Target, an ATPase from Mycoplasmatota (possibly a single domain of it): MKQTHLKIITPSGIFLETDTDLVTLRTTEGYKGCQHGQTPFVASLVADKLFVGSDKSADQKVFDIYNGIVYVELDNTTIFTDKITEVNTKFRYSDLKSTPKS

Starting binder, a nanobody (VHH): QVQLQESGGGLVQPGGSLRLSCAASGFTFSRYQMSWVRQAPGEGREWVSGINSGGGTTDYADSVKGRFTIARDNVKNTLYLLMDSLKSDDTAVYYCAKAKYFIRGGGRREYYSWGQGTQVTVSS

Backbone model:
Amino acid sequence: MKQTHLKIITPSGIFLETDTDLVTLRTTEGYKGCQHGQTPFVASLVADKLFVGSDKSADQKVFDIYNGIVYVELDNTTIFTDKITEVNTKFRYSDLKSTPKS
Amino acid sequence: QVQLQESGGGLVQPGGSLRLSCAASGFTFSRYQMSWVRQAPGEGREWVSGINSGGGTTDYADSVKGRFTIARDNVKNTLYLLMDSLKSDDTAVYYCAKAKYFIRGGGRREYYSWGQGTQVTVSS
């Protein structure tokens, strides 16, 4: 499985560094996936959940990110933000989509 | 094949100091975040300290903050833990670990691999 090297950087330095198959985050254009080998892009982030690892990953991590910019390259994903906190509950991206509506 | 070899453990009196080293081979050391993890007799493993791939950001468990210093040398492929003001509670086997994550504000228990450990014993 090919991976992107993720760095999440705050004014205090590196908050998180890891290799991951997928980073899912909310941009001004909606949710985007960041993964190895995709066409490079830059986007502004809005406040929402940020997922490190796909929903199939046993070690997926979830964060609340409040602002920032993501830079996606072929092998690297870099996020700059002023504020990010880890979500300590079991929460996955699929939980956002699987809520039934009646 | 990842190889991590810890050294520098031993017997010290309370208040003493030790410097642990970990020689790394079999992977690109400078690409990976690293951790020290310890295991006291009869206890689970406890994250002690972490360092990002470049060495510019470090973090520590509250129990060792201010007493231990993690460092790395990416030219020599070596990880260090400088332990000062040692207490009996620091008695454990100390493991060098190739960490899956560097993350501030918490210990992470997910690792790609570990060394065989070096014993640190603090007794009066």
């Amino acid at each position: 499985m090919k991976q992107t090297h993720l760095k999440i950087i705050t004014p205090s330095g590196i908050f998180l560094e890891t290799d991951t198959d997928l980073v899912t985050l909310r941009t001004t254009e909606g949710y985007k996936g960041c993964q190895h080998g995709q066409t490079p892009f830059v986007a502004s982030l809005v406040a929402d959940k940020l997922f490190v690892g796909s929903d199939k990953s046993a070690d997926q991590k979830v964060f609340d990110i409040y602002n920032g910019i993501v830079y996606v390259e072929l092998d690297n994903t870099t996020i700059f933000t002023d504020k990010i906190t880890e979500v300590n509950t079991k929460f996955r991206y699929s939980d956002l989509k699987s809520t039934p509506k009646s | 094949q990842v190889q991590l070899q810890e050294s520098g453990g031993g017997l010290v009196q309370p208040g003493g100091s030790l410097r642990l080293s970990c020689a790394a081979s079999g992977f690109t050391f400078s690409r990976y975040q690293m951790s020290w993890v310890r295991q006291a007799p009869g206890e689970g493993r406890e994250w002690v300290s972490g360092i990002n791939s470049g060495g510019g950001t470090t973090d520590y468990a509250d129990s060792v903050k201010g007493r231990f210093t993690i460092a790395r040398d990416n030219v020599k492929n070596t990880l260090y833990l400088l332990m000062d003001s040692l207490k009996s509670d620091d008695t454990a086997v100390y493991y060098c670990a190739k960490a899956k994550y560097f993350i501030r504000g918490g210990g992470r228990r997910e690792y790609y691999s570990w060394g065989q450990g070096t014993q640190v014993t603090v007794s009066s």

The site centres on the target's strand from Phe15 to Asp19 and the loop before it, including Ile14, with Lys61 and Phe63 nearby. The binder's CDR3 pairs with this strand through backbone hydrogen bonds, while CDR2 meets target Ile14 and Glu17. Residues are numbered sequentially along each chain, without an antibody scheme.

All complexes here are computer models, so every binding outcome is a prediction rather than a measurement. Each mutant is compared with its parent, the best design so far.

## Mutant 1: Gln33Tyr

Gln33 in the binder's CDR1 only grazes target His5, Glu17 and Thr18. What does a tyrosine do here?

Result: Predicted binding is essentially unchanged, and the parent stays. Tyr33 rests against target Glu17 and Thr18, and CDR3 gains hydrogen bonds, but binder Ser53 and Thr57 lose theirs. The gains and losses may cancel.

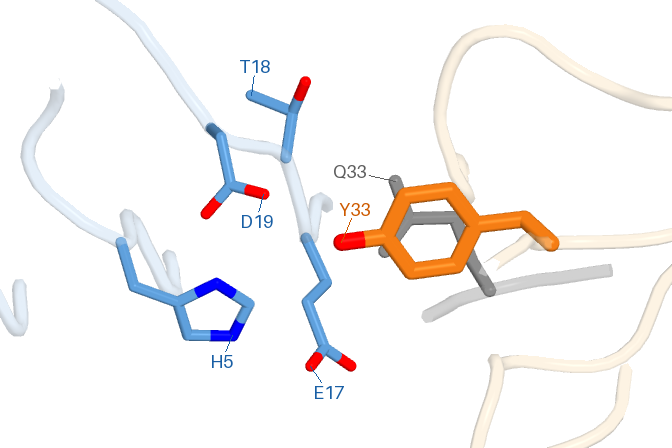
Gln33Tyr beside target His5, Glu17, Thr18 and Asp19, with the old side chain gray, the new one orange and target residues blue. Throughout, dashed lines are the polar contacts of just the one model drawn; some don't hold up in repeat predictions, and the text doesn't count them.

## Mutant 2: Gln33Ala

What if the same lightly touching glutamine shrinks to alanine?

Result: Computed binding holds level, so Gln33 remains. Ala33 makes no lasting contact with the target, which suggests that the glutamine's contacts add little.

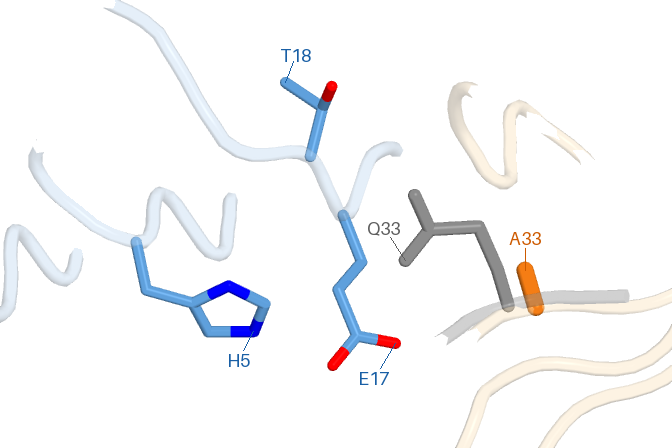
Gln33Ala near target His5, Glu17 and Thr18.

## Mutant 3: Ile103Leu

Ile103 in CDR3 sits on a hydrophobic patch of target Phe15, Leu16 and Phe63. How does its isomer leucine compare?

Result: The mutation is predicted to boost binding and is carried forward. Leu103 touches the same residues, while binder Tyr101 loses a hydrogen bond to target Asp59. Branching farther from the backbone may fit the patch more comfortably.

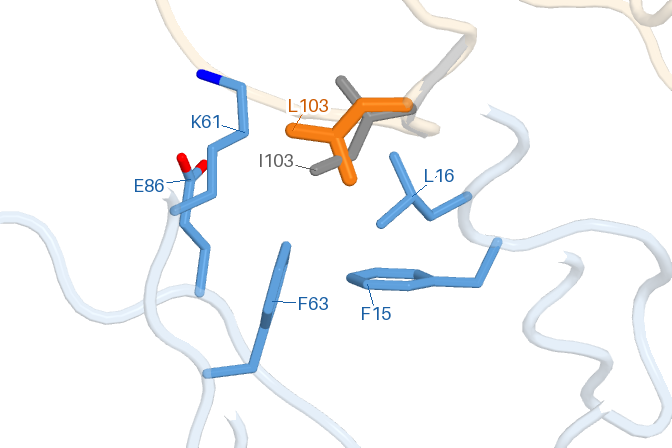
Ile103Leu with target Phe15, Leu16 and Phe63.

## Mutant 4: Gln33Pro

In this parent, binder Gln33 just brushes target Glu17. What happens with proline?

Result: Computed binding goes up, and Pro33 joins the parent. Its contact is equally faint, so the interface offers no explanation. Proline restricts the backbone and might steady CDR1.

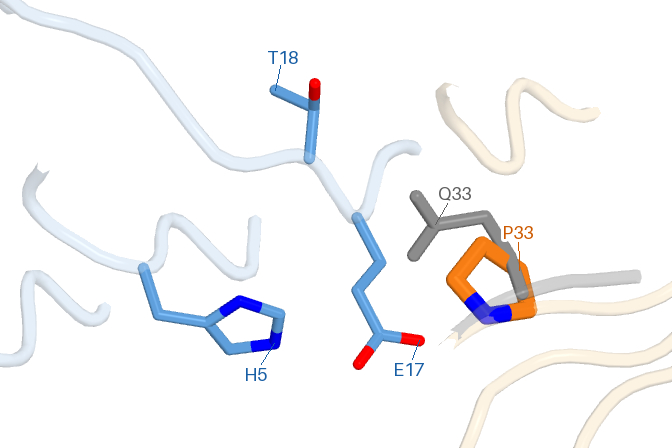
Gln33Pro near target His5, Glu17 and Thr18.

## Mutant 5: Phe102Ser

Phe102 in CDR3 lies against target Ile14 and bonds backbone to backbone with target Glu17. How does a small, polar serine fare?

Result: Predicted binding is sharply reduced, and Phe102 stays. The model gives no reliable placement for the binder, so new contacts cannot be read. Losing the ring probably removes important hydrophobic packing.

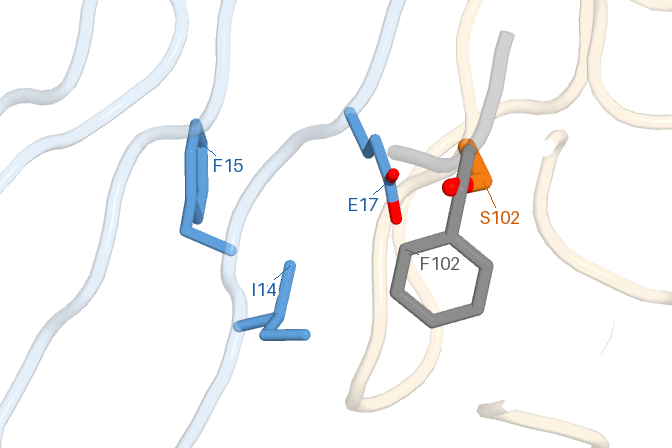
Phe102Ser with target Ile14, Phe15 and Glu17.

## Mutant 6: Phe102Leu

What if leucine, hydrophobic but not aromatic, replaces that ring against target Ile14?

Result: This mutant is predicted to bind far worse and is set aside. Its position on the target is again uncertain, suggesting that hydrophobicity alone is not enough.

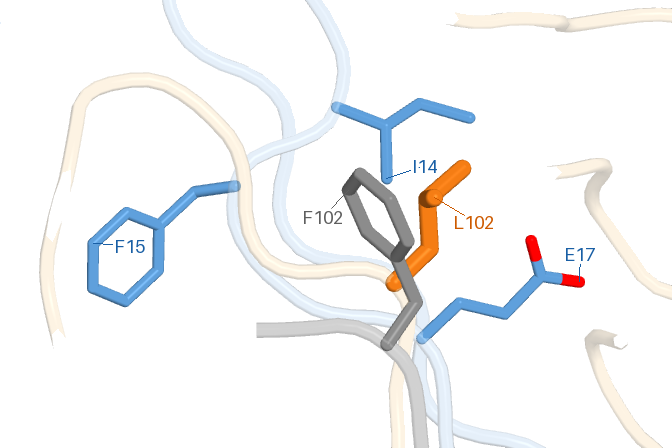
Phe102Leu with target Ile14, Phe15 and Glu17.

## Mutant 7: Tyr101Glu

Tyr101 in CDR3 leans on target Leu16, Thr18 and Lys61. What does a negative charge do there?

Result: Computed binding stays about the same, and the parent keeps tyrosine. Glu101 retains those contacts and forms a salt bridge with Lys61, which may compensate for the missing ring.

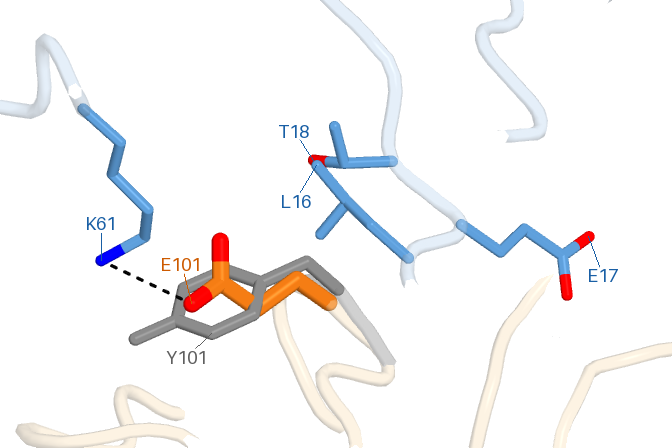
Tyr101Glu among target Leu16, Thr18 and Lys61.

## Mutant 8: Asn52Thr

Asn52 in CDR2 rests against target Ile14. How does threonine compare?

Result: The mutant outperforms its parent in silico and replaces it. Thr52 touches the same isoleucine, and its methyl group may suit that nonpolar neighbour better than an amide does.

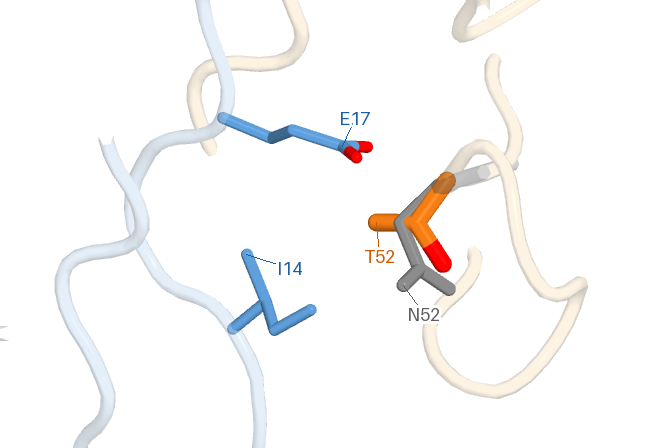
Asn52Thr beside target Ile14 and Glu17.

## Mutant 9: Arg109Gly

Arg109 in CDR3 has no stable contact with the target. What follows from removing its side chain?

Result: Predicted binding is improved, and Gly109 is kept. It makes no steady contact either, but binder Arg108 gains a salt bridge with target Glu86, while binder Tyr101 leaves target Leu16. Glycine may let the loop settle differently.

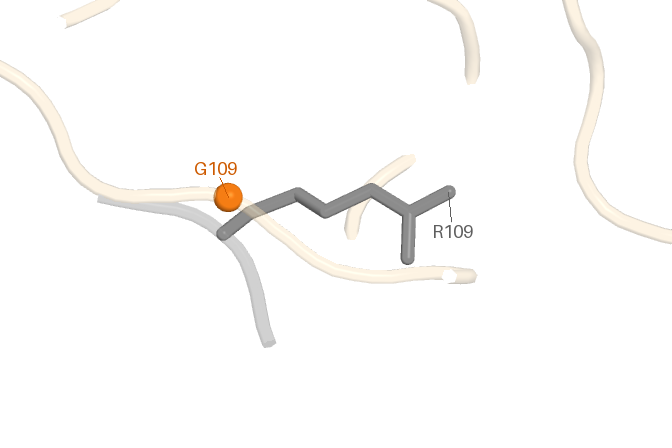
Arg109Gly, with no target residue near enough to draw.

## Mutant 10: Pro33Tyr

Binder Pro33 lightly touches target Glu17. What does tyrosine do at this position in the current parent?

Result: Computed binding goes down steeply, so Pro33 stays. Tyr33 presses on target Glu17 and Thr18, while binder Ser53 loses its hydrogen bonds and binder Thr52 leaves target Ile14. Tyrosine also disrupted Ser53 in mutant 1 at no net cost, so the difference may lie in forfeiting the benefits of Pro33 and Thr52.

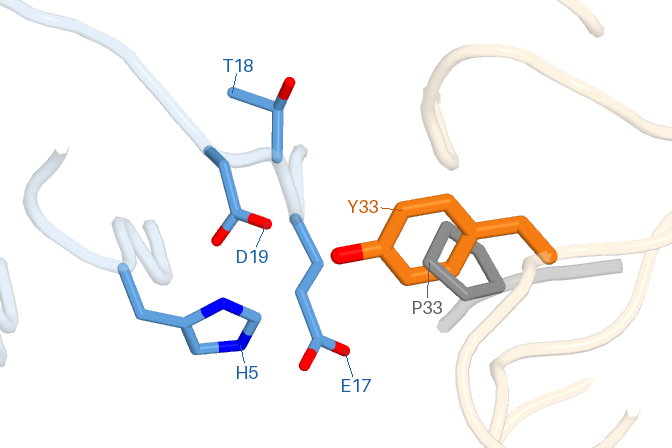
Pro33Tyr beside target His5, Glu17, Thr18 and Asp19.

## Mutant 11: Tyr32Phe

Tyr32 in CDR1 skims target Asp19. Does removing its hydroxyl matter?

Result: Predicted binding is about the same, and the parent stands. Phe32 makes the same glancing contact, so the hydroxyl seems to contribute little.

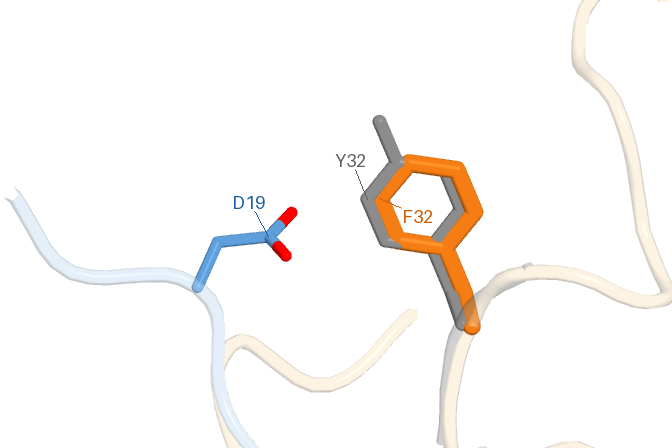
Tyr32Phe near target Asp19.

## Mutant 12: Thr57Ser

Thr57 in CDR2 sits against target Ile14 and hydrogen-bonds to its backbone. What happens without the threonine's methyl group?

Result: The mutant roughly matches its parent in silico and is not adopted. Ser57 preserves both interactions, which probably explains the tolerance, although binder Arg104 loses hydrogen bonds to target Thr10 and Gly13.

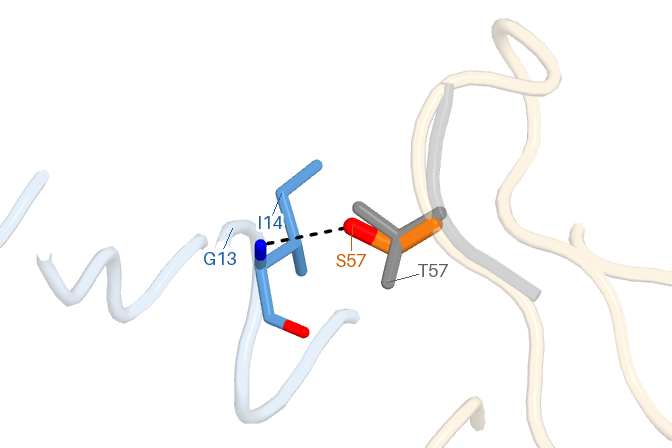
Thr57Ser beside target Gly13 and Ile14.

## Mutant 13: Ser53Tyr

Ser53 in CDR2 hydrogen-bonds to target Glu17 through both backbone and side chain. How does the larger tyrosine fare?

Result: The mutation is predicted to diminish binding greatly, and Ser53 remains. Tyr53 lies against target His5 and Glu17 and keeps the backbone bond, but the side-chain bond is gone. Since mutant 1 tolerated losing that bond, the ring's bulk may also be responsible.

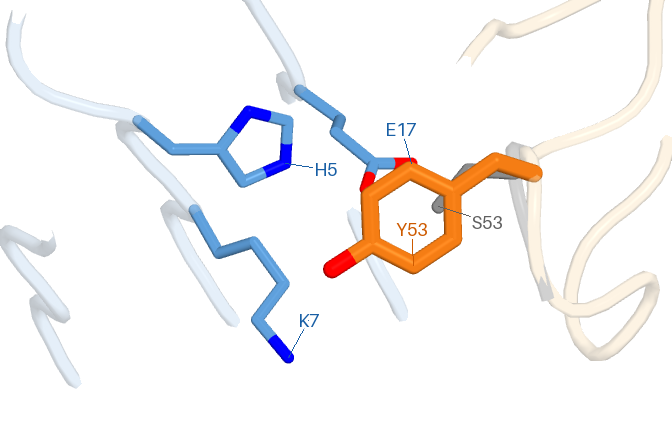
Ser53Tyr with target His5, Lys7 and Glu17.

## Mutant 14: Phe102Val

What if a compact, branched valine takes the place of binder Phe102 against target Ile14?

Result: The mutant underperforms by a wide margin in silico and is dropped. No dependable arrangement of the complex emerges. Valine may be too short to fill the ring's space.

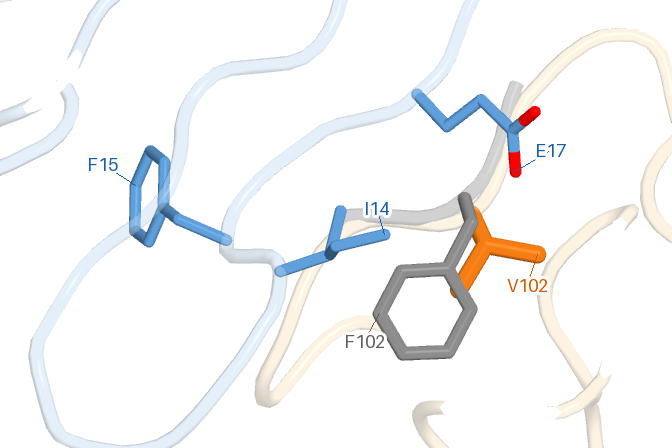
Phe102Val with target Ile14, Phe15 and Glu17.

## Mutant 15: Phe102Trp

How does a larger aromatic, tryptophan, compare with binder Phe102 beside target Ile14 and Glu17?

Result: Predicted binding is greatly reduced, and Phe102 is retained. Trp102 keeps both contacts and adds a hydrogen bond to Ile14's backbone, but binder Thr57 loses its packing there. Together with the smaller replacements, this suggests a space closely matched to phenylalanine.

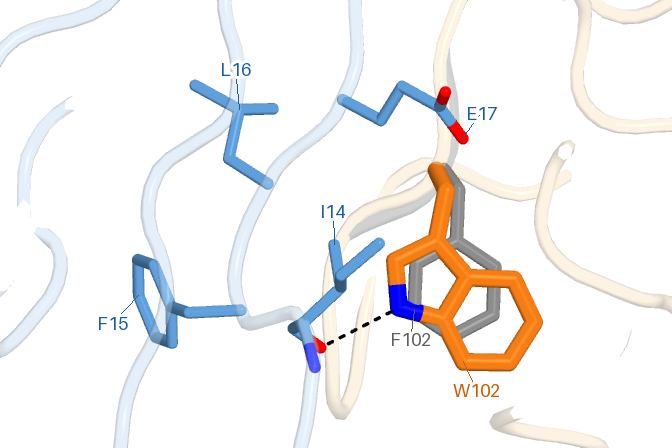
Phe102Trp with target Ile14, Phe15, Leu16 and Glu17.

## Mutant 16: Arg31Thr

Arg31 in CDR1 forms a salt bridge with target Asp19. What does a short, neutral threonine do?

Result: Computed binding hardly moves, and Arg31 stays. Thr31 gives up the bridge and merely brushes target His5. The charge pair may be worth little, as is common where water competes for both partners.

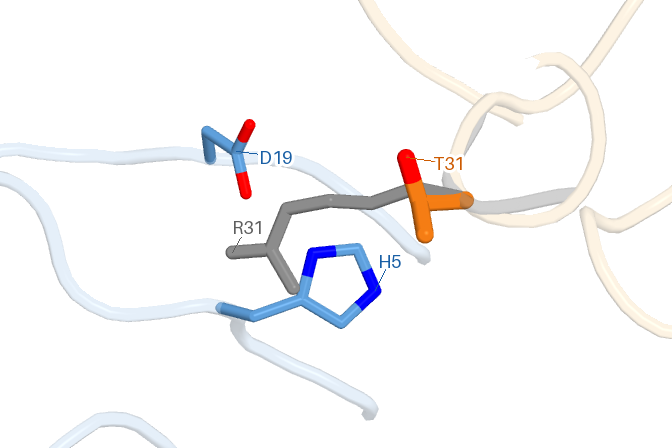
Arg31Thr near target His5 and Asp19.

## Mutant 17: Tyr101Lys

Binder Tyr101 now rests on target Thr18 and Lys61. What does a positive charge do there?

Result: The mutant is predicted to bind much worse, so Tyr101 remains. Lys101 touches target Leu16 and Thr18 but lies close to the positive Lys61, and binder Arg108 loses its bridge to target Glu86. Repulsion is a likely cause, consistent with glutamate being tolerated earlier.

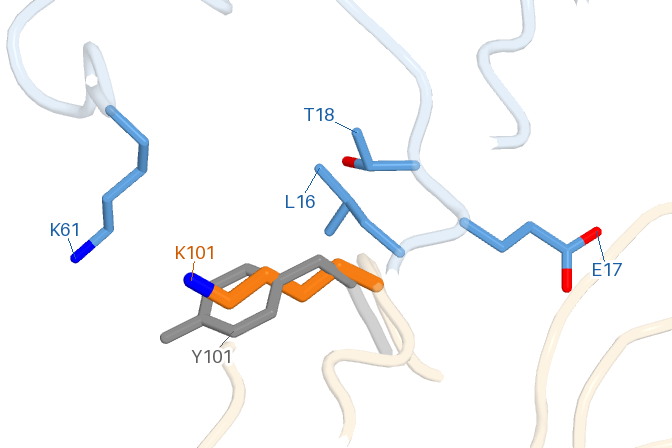
Tyr101Lys among target Leu16, Thr18 and Lys61.

## What the predictions favor

The best design overall carries Gln33Pro/Asn52Thr/Ile103Leu/Arg109Gly and is predicted to bind far better than the start, with a confidently modelled interface.

Final sequence: QVQLQESGGGLVQPGGSLRLSCAASGFTFSRYPMSWVRQAPGEGREWVSGITSGGGTTDYADSVKGRFTIARDNVKNTLYLLMDSLKSDDTAVYYCAKAKYFLRGGGRGEYYSWGQGTQVTVSS

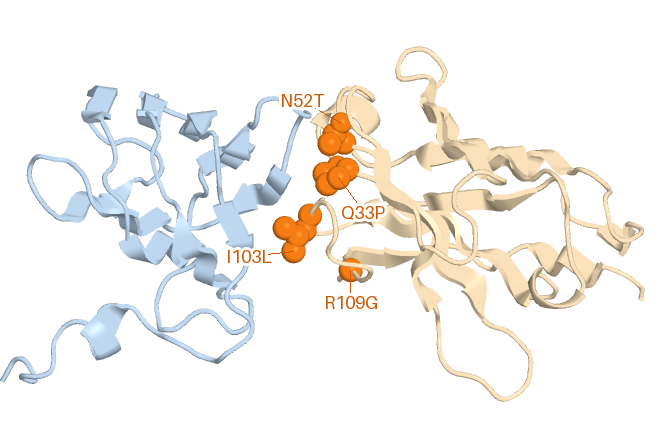
The final complex, with the target pale blue, the binder pale orange and side chains that differ from the start as orange spheres.

The predictions favor a CDR3 whose residues 100 to 104 run along the target's strand, hydrogen-bonding to Phe15, Glu17 and Thr18. Binder position 102 prefers phenylalanine against target Ile14, position 103 prefers leucine to isoleucine on the hydrophobic patch, and position 101 accepts tyrosine or glutamate. Binder Arg104 holds the target's loop and binder Arg108 pairs with target Glu86, though neither is varied here.

In CDR2, the models favor small hydroxyl-bearing residues: threonine at 52 and threonine or serine at 57 around target Ile14, and serine at 53 facing target Glu17. Binder Pro33 and Gly109 improve predicted binding with little or no contact, perhaps through loop shape, while positions 31 and 32 tolerate the mutations tried.

The changes to avoid, by these predictions, are smaller or larger replacements for binder Phe102, a bulky ring at 53 or in place of Pro33, and a positive charge at 101 beside target Lys61.